The target is flavin reductase from Pelagibacterium lentulum.

Target sequence: MPLQKGLASTLSPDGDQSAPEVSVRTLTLDGIPLEAGPVSHRQFADTMAHLASSVCIVTSGEAGQWEGRTVTAMASLSATPPSLVVSITKGSALAEQIVRTGGFSVAMLASDQNDIADIFAGKSISGGRFDTGQWQSWASGRPKLSGAMAVIDCQLAGVIELDTHCLFAGVFMASEFGDHKPLLWHNRGYAYLAG

Starting binder sequence: GVDLAEPVRTLRPILDLAIAIQAGIRAATGSTKRLPLTFPVPVDPGDDRDEVLRALAPQLREADRAAVTVTVDFRPRPN

Structure prediction before any mutation:
Amino acid sequence: MPLQKGLASTLSPDGDQSAPEVSVRTLTLDGIPLEAGPVSHRQFADTMAHLASSVCIVTSGEAGQWEGRTVTAMASLSATPPSLVVSITKGSALAEQIVRTGGFSVAMLASDQNDIADIFAGKSISGGRFDTGQWQSWASGRPKLSGAMAVIDCQLAGVIELDTHCLFAGVFMASEFGDHKPLLWHNRGYAYLAG
Amino acid sequence: GVDLAEPVRTLRPILDLAIAIQAGIRAATGSTKRLPLTFPVPVDPGDDRDEVLRALAPQLREADRAAVTVTVDFRPRPN
């Protein structure tokens, strides 16, 4: 199962005239029909594969009933309050646990943790997914991965429902980091910083 | 008691993101659908929920003008 993409930001056509106020752009990206969409799904996917991203695990639940998924769709939201956003497929068990418990945790994986990334990327394992890696519990009861480059426990602060996924905004309640290099995702494969 | 400034500050960046997304969807597709935003607010027993809603009211009106439907979801404060 492929990793989720980050907040896809945008179509940004070759910009020249970002619309000056408004009525002119009444469709506009001027000259491009909005309903037609100029980029195929395949071109979109191939383009997004070039984005180099830190591999993360988003988790939620309570002790004994944890859920988790590998994602690359994580972004800083604001320093005030300290917050981030993740994108999670609608209707997934993880999304349901985030809403039910009111929180989620993020582990930014270290370069030696690709086996954890694989397990949480949707390889089907009936139970036992958390048997890969060493998981502790935050005070909240949510999972805390040992050996990750950084780990964050968040209180849920917003849910924006889109057609196929939800954006979950979380306020940092606690975080830790170590002296580890990141696990990256690029060109549909794991990548690593040089040096 | 409830800190009325905290929910106002917390909602601000989330609402800004939702409004920007909604404006983009409407411009790109012509959609008339409203964008749902759920905003959980931790409260203690005895907190005045109406006071929280009054503090949020300017942002809730801003959301409505942008076709963003905000549901304020009061939840027990975690331990």
């Amino acid at each position: 199962m492929p990793l989720q993409k980050g907040l896809a930001s945008t179509l940004s056509p070759d910009g020249d005239q970002s619309a000056p106020e408004v009525s002119v752009r009444t469709l506009t990206l001027d000259g491009i029909p909005l309903e037609a969409g100029p980029v195929s799904h395949r071109q979109f996917a191939d383009t997004m594969a070039h984005l180099a991203s830190s591999v993360c695990i988003v988790t939620s639940g309570e002790a004994g009933q944890w859920e988790g998924r590998t994602v690359t769709a994580m972004a800083s939201l604001s320093a005030t309050p300290p917050s981030l956003v993740v994108s999670i497929t609608k209707g997934s068990a993880l999304a349901e646990q985030i809403v039910r418990t009111g929180g989620f945790s993020v582990a930014m994986l270290a370069s030696d943790q690709n086996d954890i990334a694989d397990i949480f990327a949707g390889k089907s394992i009936s139970g036992g997914r958390f048997d890969t890696g060493q998981w502790q519990s935050w005070a909240s009861g949510r999972p805390k991965l040992s050996g990750a480059m950084a780990v964050i426990d968040c209180q849920l602060a917003g849910v924006i429902e889109l057609d196929t996924h939800c954006l979950f905004a979380g306020v940092f309640m606690a975080s830790e980091f170590g002296d580890h290099k990141p696990l990256l995702w690029h060109n549909r494969g794991y990548a690593y910083l040089a040096g | 008691g409830v800190d009325l400034a905290e929910p106002v500050r917390t909602l601000r960046p989330i609402l800004d993101l939702a409004i920007a997304i909604q404006a983009g969807i409407r411009a790109a597709t012509g959609s008339t659908k409203r964008l749902p935003l759920t905003f959980p607010v931790p409260v203690d027993p005895g907190d005045d929920r109406d006071e929280v809603l009054r503090a949020l009211a300017p942002q809730l009106r801003e959301a409505d003008r942008a076709a963003v439907t905000v549901t304020v979801d009061f939840r027990p404060r975690p331990n």

All structures here are computed, and every gain, loss or tie is likewise an estimate from calculation rather than a measurement.

## Variant 1: A27L

A27L is computed to be neutral against the starting design, which remains the parent. Ala27 sits in the binder's first helix and has no steady contact with the target. Leucine finds none either, although the pose shifts. A larger hydrophobic side chain generally helps when it has a surface to bury itself against, and this one apparently lacks such a surface.

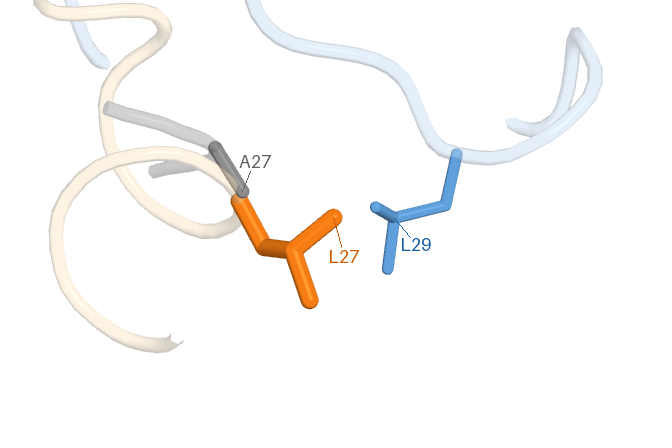
A27L near target Leu29, with the old side chain in gray, the new one in orange and target residues in blue. Each close-up shows one of several predicted models, with close polar atoms joined by dashes; the description keeps to bonds found in a majority of the models.

## Variant 2: P40F

P40F is strongly favored by the calculation and becomes the parent. In the binder's first strand, Pro40 rests against target Leu156 and Ala157. Phe40 keeps those contacts, extends them to Gly158 and Val159, and makes a backbone hydrogen bond with Ala157. As the pose shifts, binder Pro78 comes against target Gln155, while binder Ile14 loses contact with Gly158.

Two effects probably combine. The binder already pairs with this target strand through backbone hydrogen bonds, from its Pro36 to Glu161 and from its Thr38 to Val159. Proline has no amide hydrogen to donate, so replacing it at position 40 can let that pairing continue. The phenyl ring also covers more nonpolar surface.

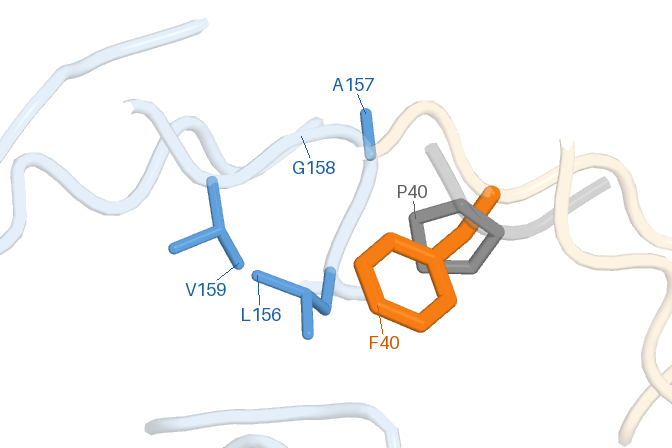
P40F beside target Leu156, Ala157, Gly158 and Val159.

## Variant 3: P42Y

The calculation favors P42Y, and it is carried forward. Pro42, farther along the same binder strand, only grazes target Gln155. Tyr42 lies against that residue and hydrogen-bonds to the backbone of target Leu156. The pose moves again, and binder Pro78 gives up its packing with Gln155.

Tyrosine suits a partly polar surface because it combines a broad ring with the ability to form hydrogen bonds. The new interactions seem to outweigh the lost one.

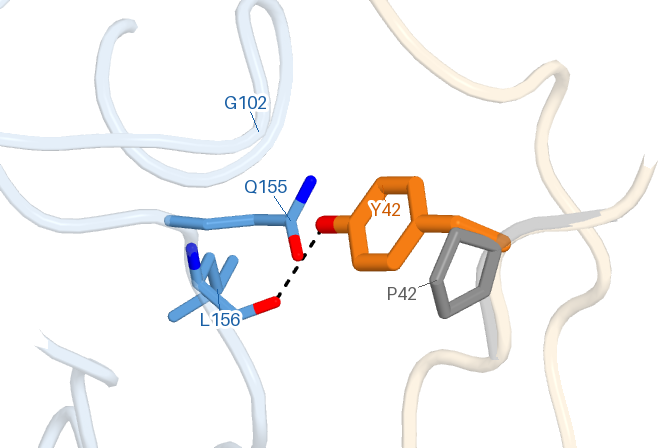
P42Y with target Gly102, Gln155 and Leu156, the old binder laid onto the new pose.

## Variant 4: F40W+P78G

F40W+P78G is computed to be unfavorable, so the parent stands. Trp40 retains the backbone hydrogen bond to target Ala157 and the packing with Leu156, Gly158 and Val159, but no longer packs against Ala157 itself. In a binder loop, Gly78 loses the faint contact that proline had with target Gln155, and the pose shifts.

The bulkier indole may fit less neatly than a phenyl ring, or glycine may loosen the loop. With both replaced together, the cost cannot be assigned to either.

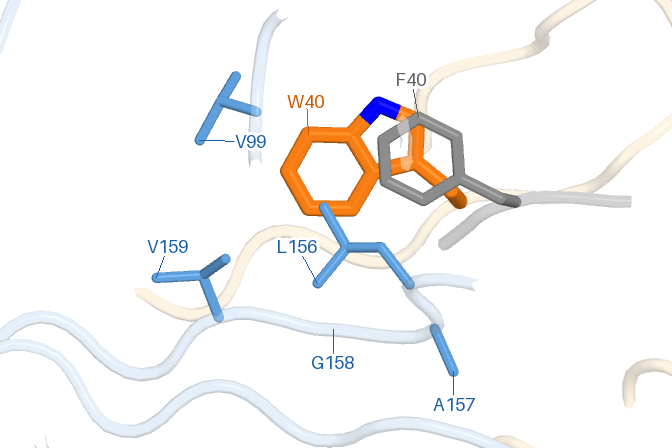
F40W with target Val99 and Leu156 through Val159.

## Variant 5: L35Q+F40Q

L35Q+F40Q is heavily disfavored by the calculation and is dropped. In the parent, binder Leu35 packs against target Ile160, and Phe40 covers the stretch from Leu156 to Val159. The variant has no reliable predicted placement, so its contacts cannot be read.

Glutamine can still make backbone hydrogen bonds, but its polar amide is costly to bury against nonpolar groups. The likely lesson is that strand pairing needs hydrophobic packing alongside it, though the share of each position is unresolved.

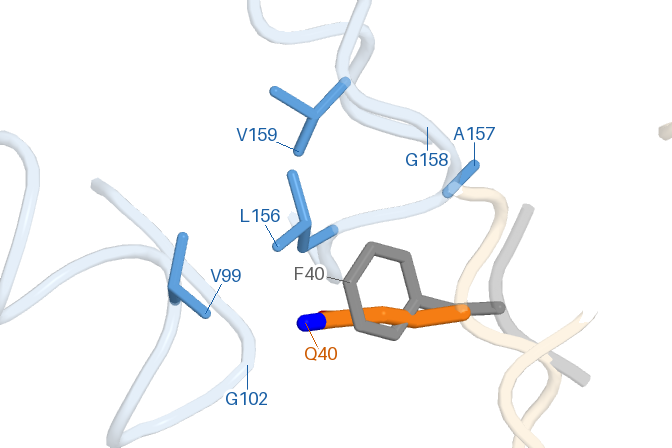
F40Q with target Val99, Gly102 and Leu156 through Val159, the variant laid onto the earlier design's pose.

## Variant 6: A18S+K33L

For A18S+K33L, the computed effect is very unfavorable, and neither replacement is kept. Ala18, in the binder's first helix, packs against target Ile160, whereas Ser18 scarcely reaches it in the shifted pose. Loop residue Lys33 brushes target Asp163, and Leu33 has no steady partner.

Serine is close to alanine in size, but it is a poorer helix former and brings a hydroxyl to a hydrophobic contact. That makes it a plausible culprit, although this pair alone cannot separate it from the loss of a lysine near an acidic residue.

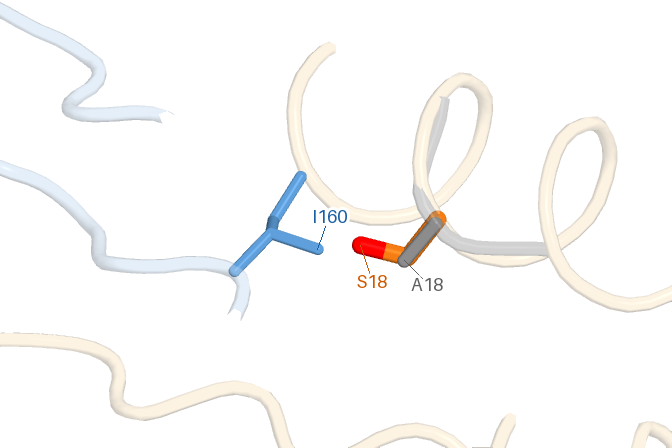
A18S beside target Ile160.

## Variant 7: I14E

I14E is computed to be highly unfavorable, leaving the parent in place. Ile14 projects from the binder's first helix onto target Ala157 and Ala169. With glutamate there, the calculation cannot settle on a trustworthy pose.

The methyl groups of those alanines offer nothing to compensate a carboxylate for losing its surrounding water. Because this is a single replacement, it is good evidence that position 14 matters, most likely as a hydrophobic anchor.

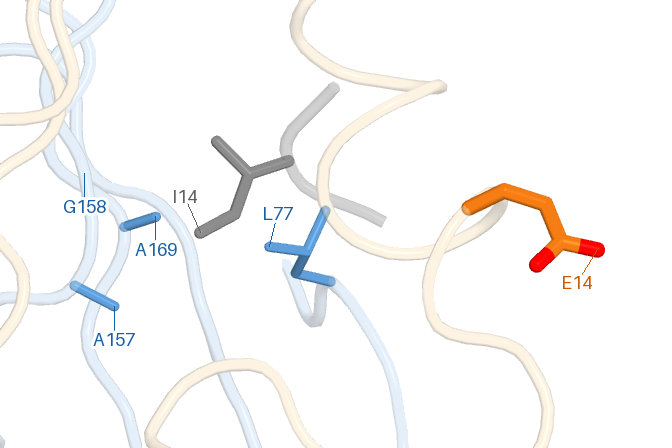
I14E with target Leu77, Ala157, Gly158 and Ala169, the variant laid onto the earlier design's pose.

## Variant 8: P36K+T38V

With P36K+T38V, the calculation finds essentially no difference, and the parent is retained. Both positions lie in the binder's pairing strand. Lys36 preserves proline's packing and backbone hydrogen bond with target Glu161, and adds a salt bridge to it. Val38 keeps threonine's backbone hydrogen bond with target Val159. The pose shifts.

The pairing survives both changes, which suggests that these positions contribute mainly through their backbones. A salt bridge need not bring a net gain, since both charges are already well solvated when apart.

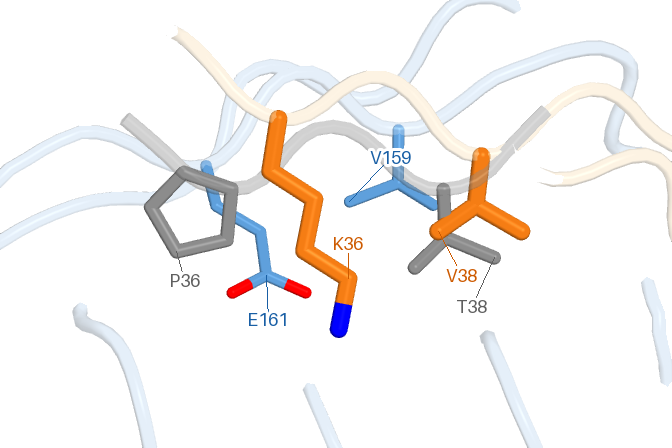
P36K+T38V opposite target Val159 and Glu161.

## Variant 9: R26K

R26K is neither favored nor disfavored, and is not carried forward. Arg26, in the binder's first helix, makes only glancing contact with target Val22. The pose shifts, and Lys26 has no steady contact. The positive charge is conserved and there is little interaction to lose, which fits the flat result.

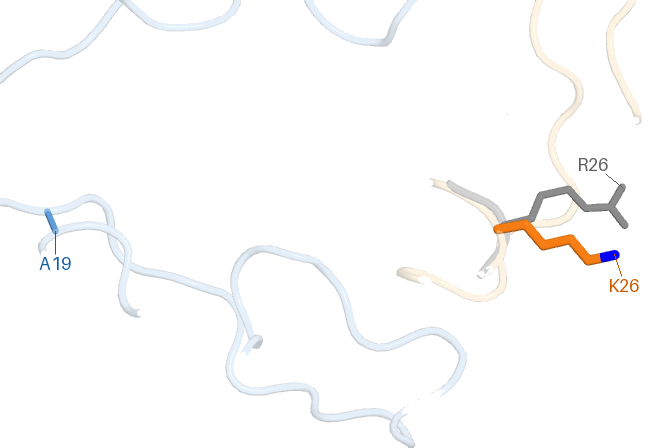
R26K near target Ala19.

## Variant 10: L17K

L17K is computed to be favorable and becomes the parent. Leu17, in the binder's first helix, packs against target Ile160. Lys17 keeps that contact and also reaches target Leu77 and Val85.

A charged residue may seem an odd match for such nonpolar neighbors, but lysine has a long hydrocarbon stem. It can plausibly lay that stem across the patch while leaving its amino group in water. No salt bridge appears, so reach is a likelier explanation than charge pairing.

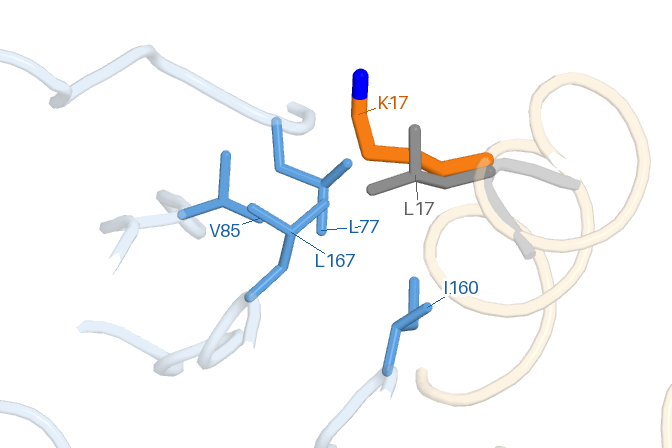
L17K with target Leu77, Val85, Ile160 and Leu167.

## Variant 11: R54E

The calculation is indifferent to R54E, so the parent keeps Arg54. This position lies in the binder's second helix, and neither arginine nor glutamate makes steady contact with the target. Even a charge reversal seems to be tolerated this far from the interface.

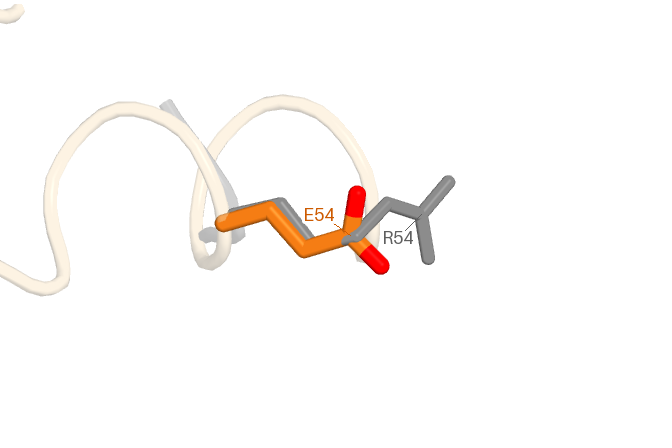
R54E, with no target residue close enough to be drawn.

## Variant 12: F39L

F39L is disfavored by the calculation and is set aside. Phe39, in the binder's pairing strand, lightly touches target Ala157 and Gly158, while Leu39 grazes only Ala157. Elsewhere, binder Pro13 gains packing against target Pro81.

These small contact changes do not readily explain the loss. The aromatic ring may help support the binder's own structure beside Phe40, but that is conjecture.

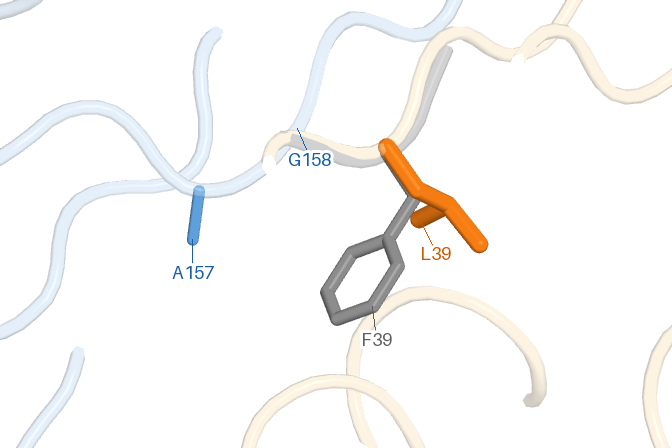
F39L near target Ala157 and Gly158.

## Variant 13: I19A+I25R

I19A+I25R is favored by the calculation, and both replacements pass into the parent. Both lie in the binder's first helix. Position 19 has no steady target contact as either isoleucine or alanine. Ile25 just brushes target Leu29, whereas Arg25 makes light contact with Glu161, Leu162 and Asp163. Binder Tyr42 also gains packing against target Leu156.

Arginine may benefit from the nearby acidic side chains, even without a defined salt bridge, and alanine may stabilize the helix. Neither is tested alone, so the credit belongs to the pair.

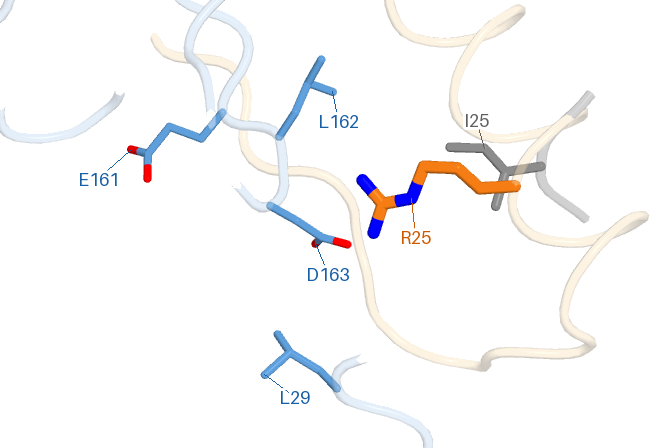
I25R with target Leu29, Glu161, Leu162 and Asp163.

## Variant 14: P36E+L37E

The calculation strongly disfavors P36E+L37E, and the parent is unchanged. Binder Pro36 packs against target Glu161 and shares a backbone hydrogen bond with it, while Leu37 lightly contacts Val159 and Ile160. No dependable pose emerges for the variant.

Position 36 accepts lysine in variant 8, so losing proline is unlikely to be the whole problem. Glu36 may repel target Glu161, and Glu37 would put a charge beside nonpolar residues. Either or both could disrupt the strand pairing.

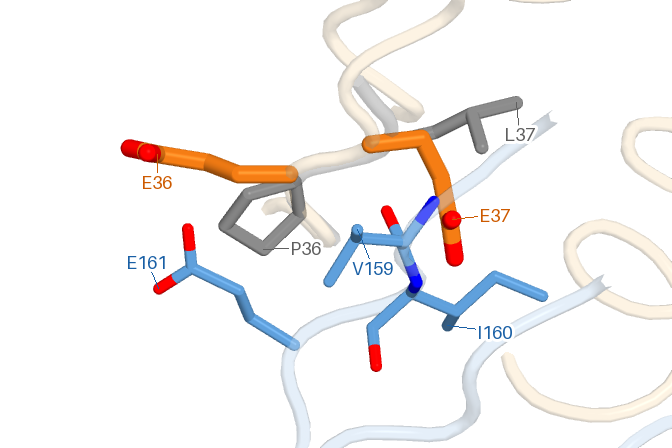
P36E+L37E with target Val159, Ile160 and Glu161, the variant laid onto the earlier design's pose.

## Variant 15: K33L

K33L on its own is computed to make no appreciable difference and is not adopted. Lys33, in a binder loop, is marginally in touch with target Asp163, while Leu33 packs against target Asp30. Trading one peripheral contact for another seems to matter little.

This points toward A18S as the main source of the large loss in variant 6, with the caveat that the parent has changed since then.

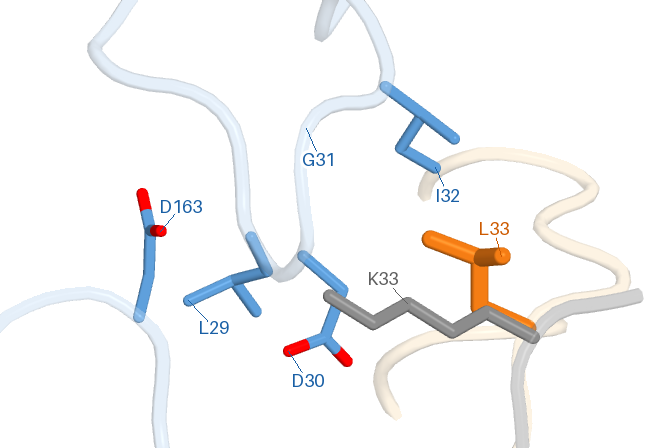
K33L with target Leu29 through Ile32 and Asp163.

## Variant 16: T29P

T29P comes out level with the parent, which stays. Binder Thr29 skims target Ile32, and Pro29 skims target Glu35 instead. Proline usually disrupts helices, but this position is at the end of the first helix, where it may have little to disturb.

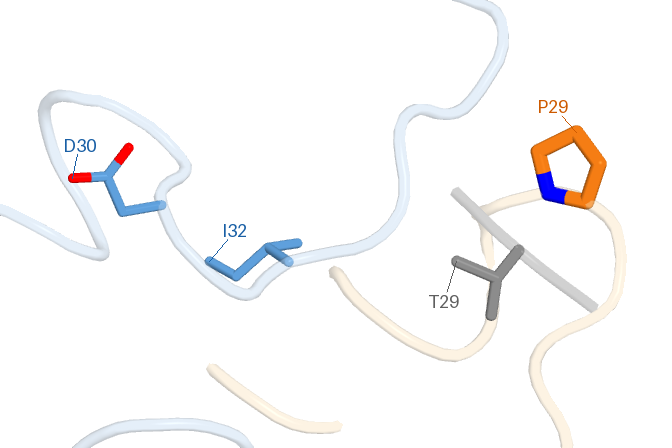
T29P near target Asp30 and Ile32.

## Variant 17: F39Y+R65E

The computed effect of F39Y+R65E is negligible, and the pair is not kept. Binder Tyr39 retains a light contact with target Ala157 but loses phenylalanine's touch on Gly158. Position 65, in the binder's second helix, has no steady target contact before or after.

Leucine at position 39 loses the same Gly158 contact and is disfavored, so that contact is unlikely to be decisive. Keeping an aromatic ring fits both results better, although tyrosine is tested only alongside R65E.

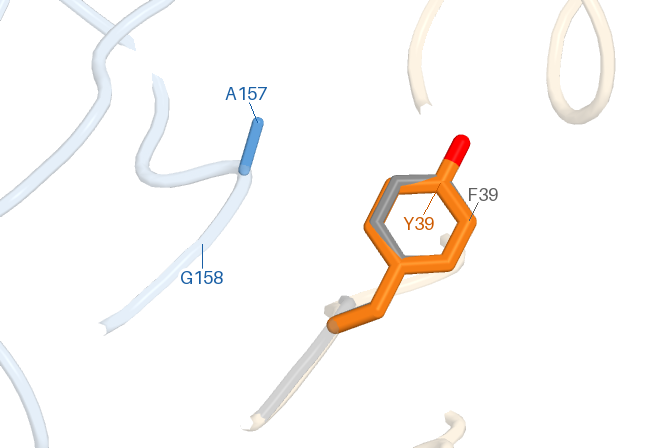
F39Y near target Ala157 and Gly158.

## What this target wants from a binder

The best design is variant 13, which carries L17K+I19A+I25R+P40F+P42Y. It is strongly favored over the starting design by the calculation, and its interface is predicted with confidence.

Final binder sequence: GVDLAEPVRTLRPILDKAAAIQAGRRAATGSTKRLPLTFFVYVDPGDDRDEVLRALAPQLREADRAAVTVTVDFRPRPN

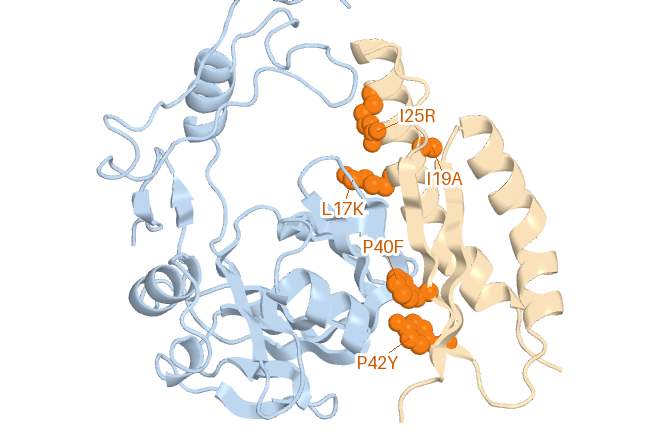
The whole final complex, with the target in pale blue, the binder in pale orange and the side chains that differ from the start as orange spheres.

The predictions favor a binder strand paired along the target's Gln155 to Glu161 strand, with backbone hydrogen bonds from binder positions 36, 38 and 40 to Glu161, Val159 and Ala157. Side chains at 36 and 38 have some latitude. Phenylalanine is preferred at 40 and tyrosine at 42, which in the final model packs against target Gln155 and Leu156 and hydrogen-bonds to the backbones of Gly102 and Leu156. An aromatic ring appears useful at 39. Binder Arg75 also hydrogen-bonds to the backbone of target Val99, an interaction no variant tests.

Beside that strand, the predictions favor nonpolar packing from the first helix, with Ile14 on target Ala157 and Ala169, and a small Ala18 joining the strand's Leu35 on target Ile160. Lysine is preferred to leucine at 17, although only its Ile160 contact persists in the final model. Arg25 near the target's acidic Glu161 and Asp163 is favored in combination with Ala19.

The calculations argue against proline at 40 or 42, leucine at 39, glutamate at 14 and probably serine at 18. They also disfavor glutamines at both 35 and 40, glutamates at both 36 and 37, and Trp40 combined with Gly78. The replacements tried at peripheral positions 26, 27, 29, 33, 54 and 65 offer no predicted gain.